# Fitting a minibinder to an ester cyclase

A methionine in a surface loop, its flexible side chain within reach of several binder strands, marks this site on an ester cyclase from Pinibacter. Nearby helices and the target's C-terminal tail extend the surface that the 92-residue minibinder meets.

Target sequence: MKHSFGALMLFTCLYAVTACNNNPQKPQVTDPTMPVVEHVDSAAIKTERNKATALASIDAFNSHNVDGVLKDAVTDLVDYGDGSGMVFKGRDSIKAMIAQYLKAFSDTKGENISVIAEGNKVAVFGTWSGKFTGEFMGMKPNGKSYKYDDVDIFTFNDAGQITSHRSTQNGKLMWMQLGVNMK

Starting binder sequence: DVKLVKADVESDNGNVYRLFIGVLKKDDGEIDVIMVMLFDDDGDLVELDEVEVRRDDDAISIKVILEDGEIFYAVIFRKDLKVKVVEEEDDD

Folding the sequences together gives this model.
């Protein structure tokens, strides 16, 4: 299947509704003469840290806090968009694109957020919506709205910084909902 | 500071397009391509297969591959941000 879009769609968005009911049972020490150091798997700690970082990035997006979206990303961040072919490199350039998007879709919102993680990857599920109210890279706004489900996939280095992002929903869906024909 | 660079494109088969390129001028004087969009003469958004950016001393070359396989290059000159569209990449 060919992913053929004339525009890179970069969005994703969180509105954190996920209840993280974390109630771990810690082992009790029965020998009072020994100090207890709970052994915690360092991979599990890194995975939970990565989840928190991804959710914070998306909370910043939902707050339209452009500076916060990529604060934990590496300078040479790569964004693959919806995987259709256009790839953007550089944290500053990707941040500028996010700023342009949020000006055009100033009510962008993600809802029904949930998250899974394994290793150095985090997948954030959400329902995204927005209205085309500002000019976007030469396109005039038409006041139409979009709403669809998407998954944002983040990758991380060992230091807990975001190294890449992509979305999974076909970017054509948003443009079709906004009444922009694509050939 | 984000700038919009525009160019008209006429393909060898007579199709007419309008190319829009969003560029970011960074504090260190470098310019980055942040968006590439192509519209046909009906105003419809044209599907692209791939966009590749190459940097040279005096220009930025953007290779644009359309869904039908057609290729052209948009060359943005650093001095004035003017754009030239060509069918072949300059090998300099």
């Amino acid at each position: 299947m060919k992913h053929s879009f004339g525009a890179l769609m970069l969005f994703t968005c969180l509105y954190a509704v996920t209840a993280c009911n974390n109630n771990p049972q810690k082992p009790q020490v029965t020998d009072p003469t020994m100090p207890v150091v709970e052994h915690v798997d360092s991979a599990a700690i890194k995975t939970e840290r990565n989840k928190a970082t991804a959710l914070a990035s998306i909370d910043a997006f939902n707050s339209h806090n452009v500076d916060g979206v990529l604060k934990d990303a590496v300078t040479d961040l790569v964004d693959y968009g919806d995987g259709s072919g256009m790839v953007f490199k550089g944290r500053d350039s990707i941040k500028a694109m996010i700023a342009q998007y949020l000006k055009a879709f100033s009510d962008t919102k993600g809802e029904n957020i949930s998250v899974i993680a394994e290793g150095n990857k985090v997948a954030v599920f959400g329902t995204w919506s927005g209205k085309f109210t500002g000019e976007f890279m030469g396109m005039k706004p038409n006041g139409k709205s979009y709403k669809y489900d998407d998954v944002d996939i983040f990758t991380f280095n060992d230091a807990g910084q975001i190294t890449s992002h992509r979305s999974t929903q076909n970017g054509k869906l948003m443009w079709m909902q906004l009444g922009v024909n694509m050939k | 500071d984000v700038k919009l660079v525009k160019a008209d494109v006429e393909s060898d088969n007579g199709n007419v397009y309008r190319l829009f390129i969003g560029v970011l001028k960074k504090d260190d004087g470098e310019i980055d391509v942040i968006m590439v969009m192509l519209f046909d003469d009906d105003g419809d958004l044209v599907e692209l297969d791939e966009v590749e950016v190459r940097r040279d001393d005096d220009a930025i070359s953007i290779k644009v591959i359309l869904e039908d396989g057609e290729i052209f290059y948009a060359v943005i000159f650093r001095k004035d941000l003017k754009v030239k569209v060509v069918e072949e990449e300059d090998d300099d």

All structures and binding outcomes here come from computation, and none from measurement. Each step alters the running best, and its substitutions carry forward only if they improve on it.

## The target's N-terminus and the central strands

Step 1. Binder D49 rests against target K2 and forms a salt bridge with it. What does D49N do?

Result: The substitution is predicted to be tolerated, with no gain, so the starting design remains the running best. Neutral N49 loses the salt bridge and only grazes target H3, suggesting that the charge pair contributes little.

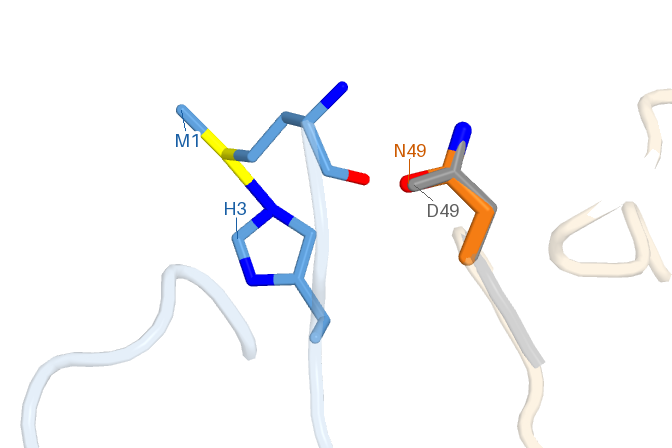
D49N near target M1 and H3, with the old binder overlaid on the new pose, the old side chain gray, the new orange and target residues blue. Each close-up shows one of several predicted models, with close polar atoms joined by dashes; some don't hold up in repeat predictions, and the text doesn't count them.

Step 2. Binder I34 touches target S93 and A96, while D49 pairs with target K2. How does I34L with D49Q fare?

Result: The pair is predicted to be damaging. No reliable pose emerges, so contacts cannot explain the loss or assign it to either substitution.

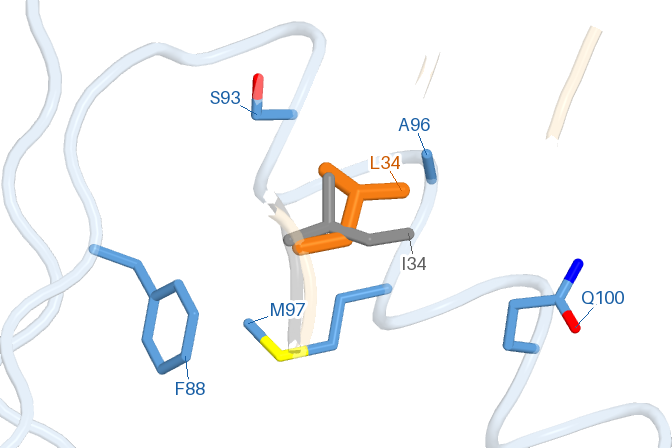
I34L overlaid on the earlier pose, near target S93, A96 and M97.

Step 3. Binder D49 contacts target K2, but E50 has no steady partner. What follows from D49T with E50S?

Result: Predicted to be tolerated, the pair leaves the running best unchanged. T49 brushes target S84 and G85, S50 stays free, and binder M37 gains contact with target W175. Again the salt bridge seems dispensable.

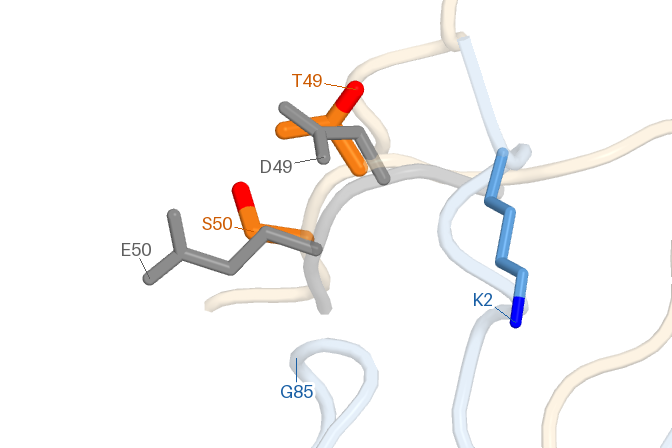
D49T and E50S, with target K2 and G85.

Step 4. Binder M37 lies against target F136 and M139. Binder L45 touches target W175, V180 and M182, and shares backbone hydrogen bonds with N181 and K183. What happens with M37I and L45R?

Result: The combination is predicted to be severely damaging and yields no dependable pose. Arginine may bring an unpaired charge into a nonpolar patch, and branched isoleucine may fit less well than methionine, but their effects cannot be separated.

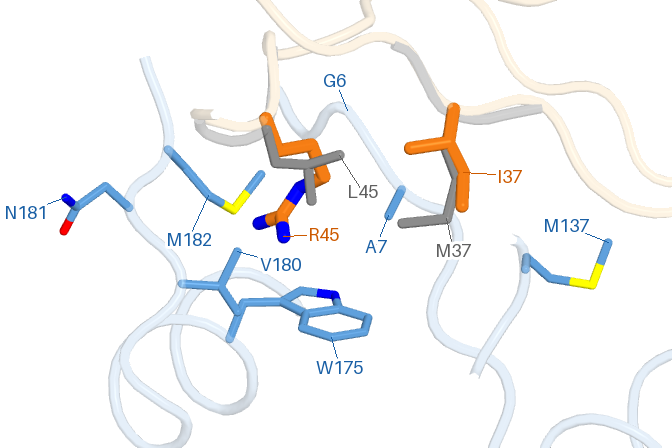
L45R and M37I overlaid on the earlier pose, near target M137, W175, V180 and M182.

## The helix face and the methionine loop

Step 5. Binder L24, on strand 2, meets D92 and A96 of a target helix. What is the effect of L24Y?

Result: L24Y is predicted to be advantageous and joins the running best. Y24 keeps both partners and adds target S93, probably because its broad ring covers more of the helix. Elsewhere, binder V2 and M37 gain target M137 and W175 respectively, while binder F20 and M35 lose target G138 and F136.

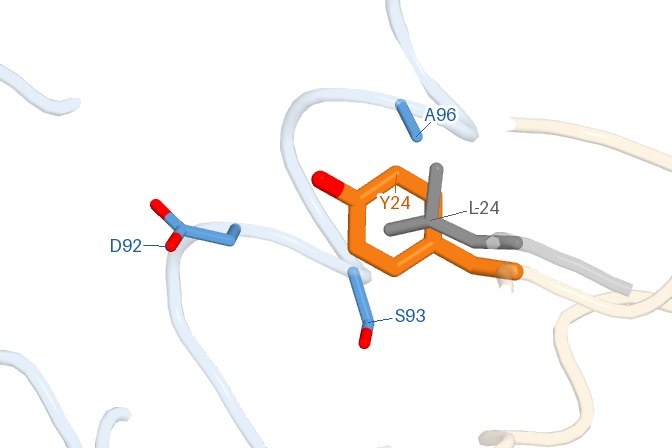
L24Y beside target D92, S93 and A96.

Step 6. Binder F20, also on strand 2, now only skims target M137. How does F20H compare?

Result: This substitution is predicted to be advantageous and is kept alongside L24Y. H20 hydrogen bonds to the backbone of target M137 and rests on G138. The pose shifts, and binder M35 regains target F136. Histidine likely suits this loop because its ring nitrogens offer hydrogen bonding that phenylalanine lacks.

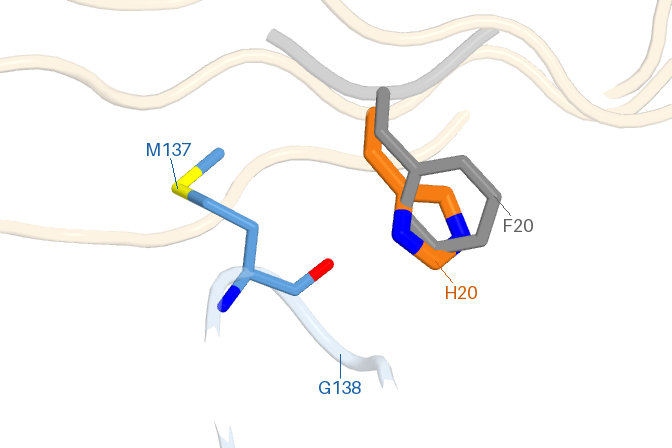
F20H beside target M137 and G138.

Step 7. Binder Y24 covers target D92, S93 and A96, and binder M37 now touches target M137 and M139. What do Y24W and M37Q do together?

Result: They are predicted to be severely damaging. W24 loses target D92, Q37 keeps only M139, and the hydrogen bond from binder H20 disappears. A polar amide among methionines may be costly, though the bulkier tryptophan could share the blame.

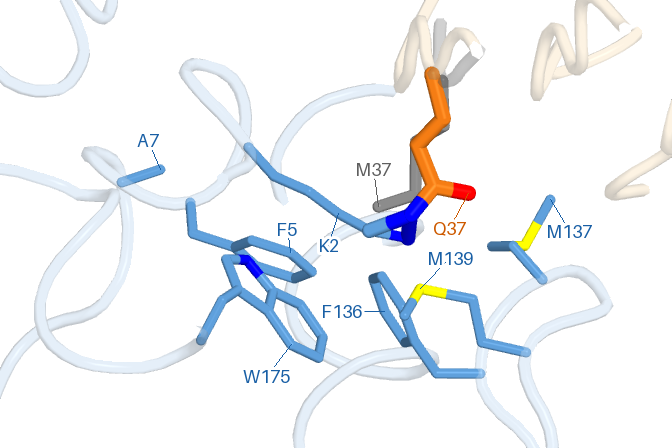
M37Q among target F136, M137, M139 and W175.

Step 8. Binder I34, on strand 3, now sits against target S93 and M97. What about I34L alone?

Result: It is predicted to be tolerated, but is not adopted. L34 keeps both partners as the pose shifts, and binder V33 reaches target M86. Either aliphatic shape apparently fits in this design.

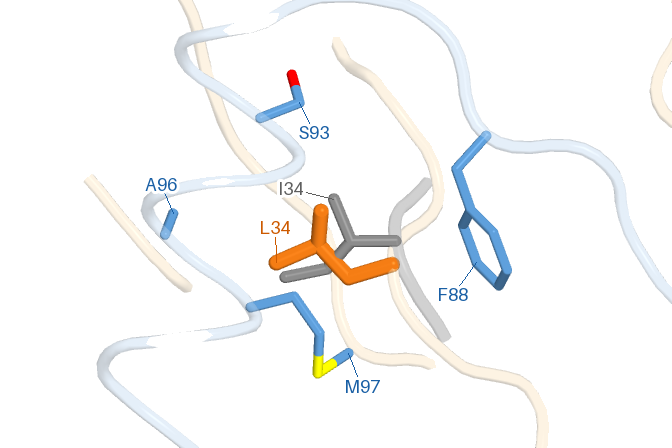
I34L with target F88, S93, A96 and M97.

## The rim and the nonpolar center

Step 9. Binder E67, in a loop, lightly touches target M1, K2 and H3. Does E67L matter?

Result: The substitution is predicted to be tolerated, and the running best stands. L67 merely brushes target M1, so the lost charge probably does little.

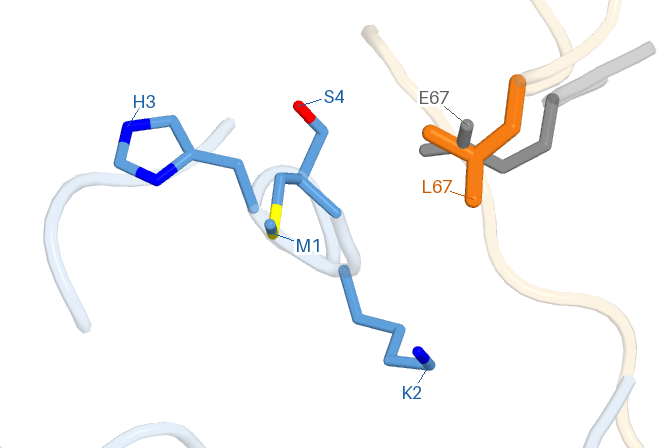
E67L near target M1, K2, H3 and S4.

Step 10. Binder M37 reaches from strand 3 to target M137 and M139. What comes of M37S?

Result: Serine here is predicted to be damaging. S37 makes no steady contact, and binder L45 trades target W175 for M139. The short polar side chain probably leaves a nonpolar space unfilled.

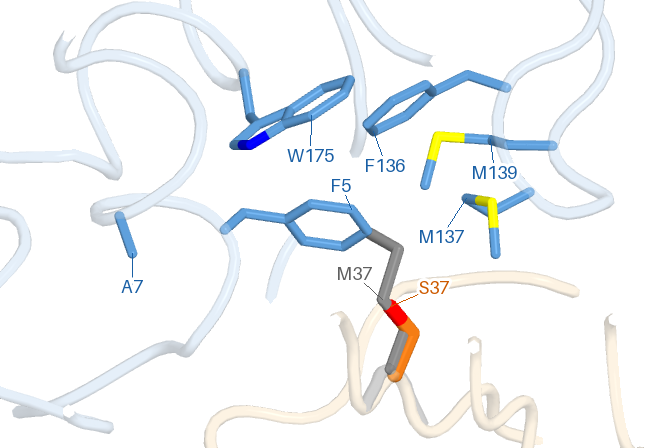
M37S with target F136, M137, M139 and W175.

Step 11. Binder L48, on strand 5, shares a backbone hydrogen bond with target S4. How does L48H fare?

Result: It is predicted to be tolerated and is not carried forward. H48 leans on target F5 instead, while binder D49 gains a hydrogen bond to the backbone of target H3. Gains and losses may roughly cancel.

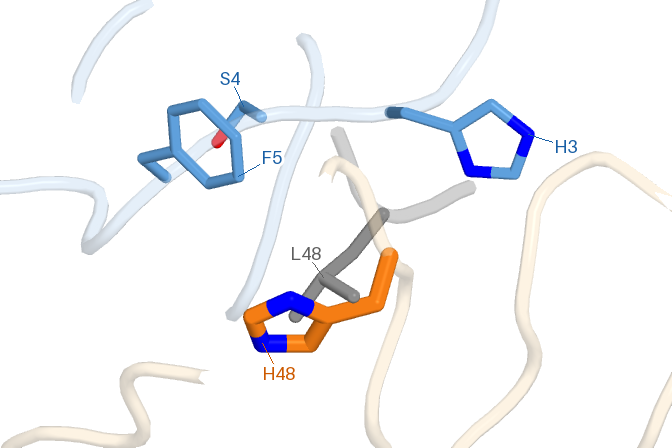
L48H beside target H3, S4 and F5.

Step 12. Binder E67 still has only glancing contact with target M1, K2 and H3. What does E67S change?

Result: Little changes, as serine is predicted to be tolerated without displacing the running best. S67 just grazes target H3. With nonpolar and polar replacements faring alike, this position looks peripheral.

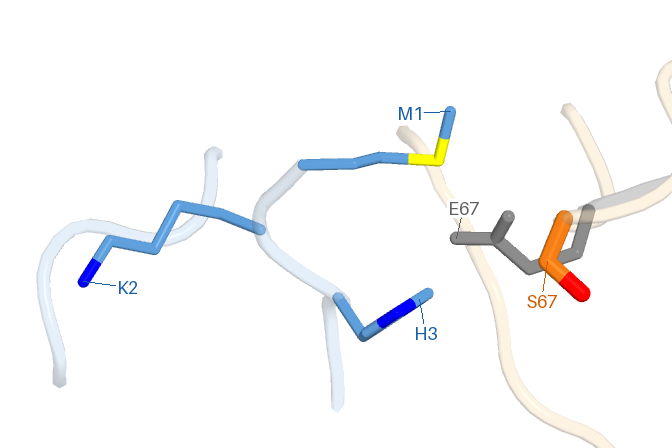
E67S near target M1, K2 and H3.

## The loops bearing target M137 and M86

Step 13. Binder L4, on strand 1, presses against target M137. What is the outcome of L4F?

Result: L4F is predicted to be damaging. F4 still touches M137, so the contacts do not explain the loss. A rigid ring may simply fit less comfortably.

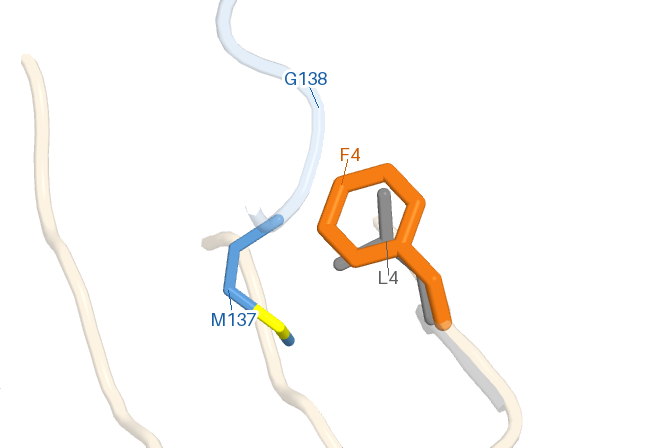
L4F beside target M137 and G138.

Step 14. Binder H20 bonds to the backbone of target M137 and touches G138, while binder E50 lacks a steady contact. What happens with H20Y and E50A?

Result: Together they are predicted to be damaging. The pose shifts, Y20 only skims M137, and A50 finds no partner. The lost hydrogen bond is the likelier cause, although neither substitution is tested alone.

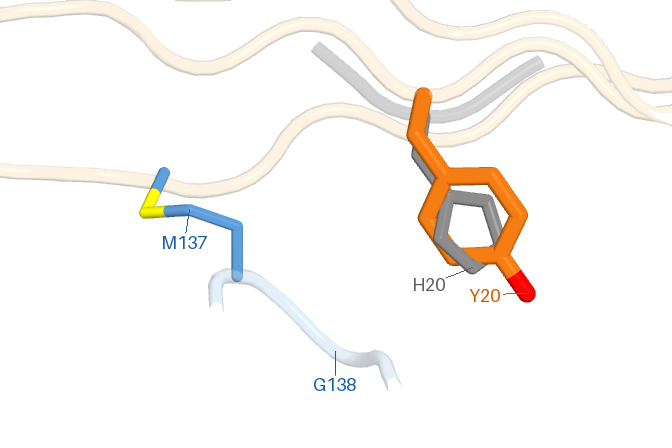
H20Y beside target M137 and G138.

Step 15. Neither binder K3, on strand 1, nor E50, on strand 5, steadily touches the target. What do K3H and E50V do?

Result: The pair is predicted to be advantageous, and both enter the running best. Binder H3 grazes target M137. Binder V50 and V33 now meet target M86 in place of V51, while binder I34 and M37 regain target A96 and F136 respectively. Nonpolar packing around M86 is a plausible reason, but neither substitution can be credited alone.

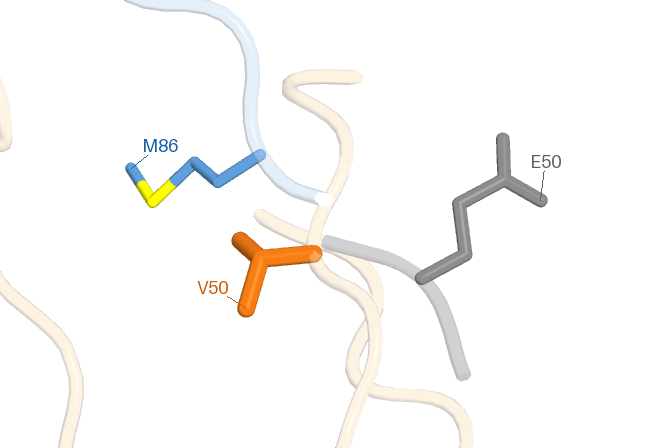
E50V beside target M86, with the old binder overlaid on the new pose.

## The whole interface

The best design carries K3H, F20H, L24Y and E50V, and is predicted to be far better than the start, with a confidently modelled interface.

Final binder sequence: DVHLVKADVESDNGNVYRLHIGVYKKDDGEIDVIMVMLFDDDGDLVELDVVEVRRDDDAISIKVILEDGEIFYAVIFRKDLKVKVVEEEDDD

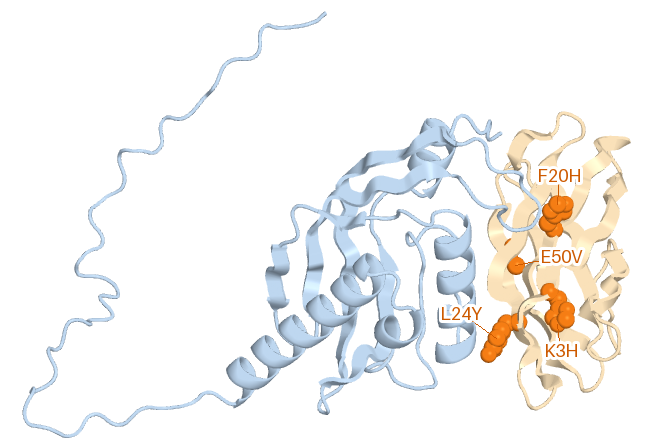
The final complex, with the target pale blue, the binder pale orange and side chains that differ from the start as orange spheres.

The predictions favor a nonpolar center, with binder M35, M37, F39 and L45 covering target F136, M137, M139 and W175. Around it, they favor leucine at binder position 4, a hydrogen-bonding histidine at 20, tyrosine at 24 and an aliphatic residue at 34. Valine at 50, facing target M86, is favored together with histidine at 3.

The modelled interface also retains salt bridges from binder D40, D42 and D44 to target K183, and from binder E47 to target K172, though no step tests them. Binder positions 48, 49 and 67 appear more permissive. The predictions argue against a small polar residue at 37 or phenylalanine at 4 and, less certainly because the substitutions come in pairs, against tyrosine at 20, tryptophan at 24, isoleucine or glutamine at 37, and arginine at 45.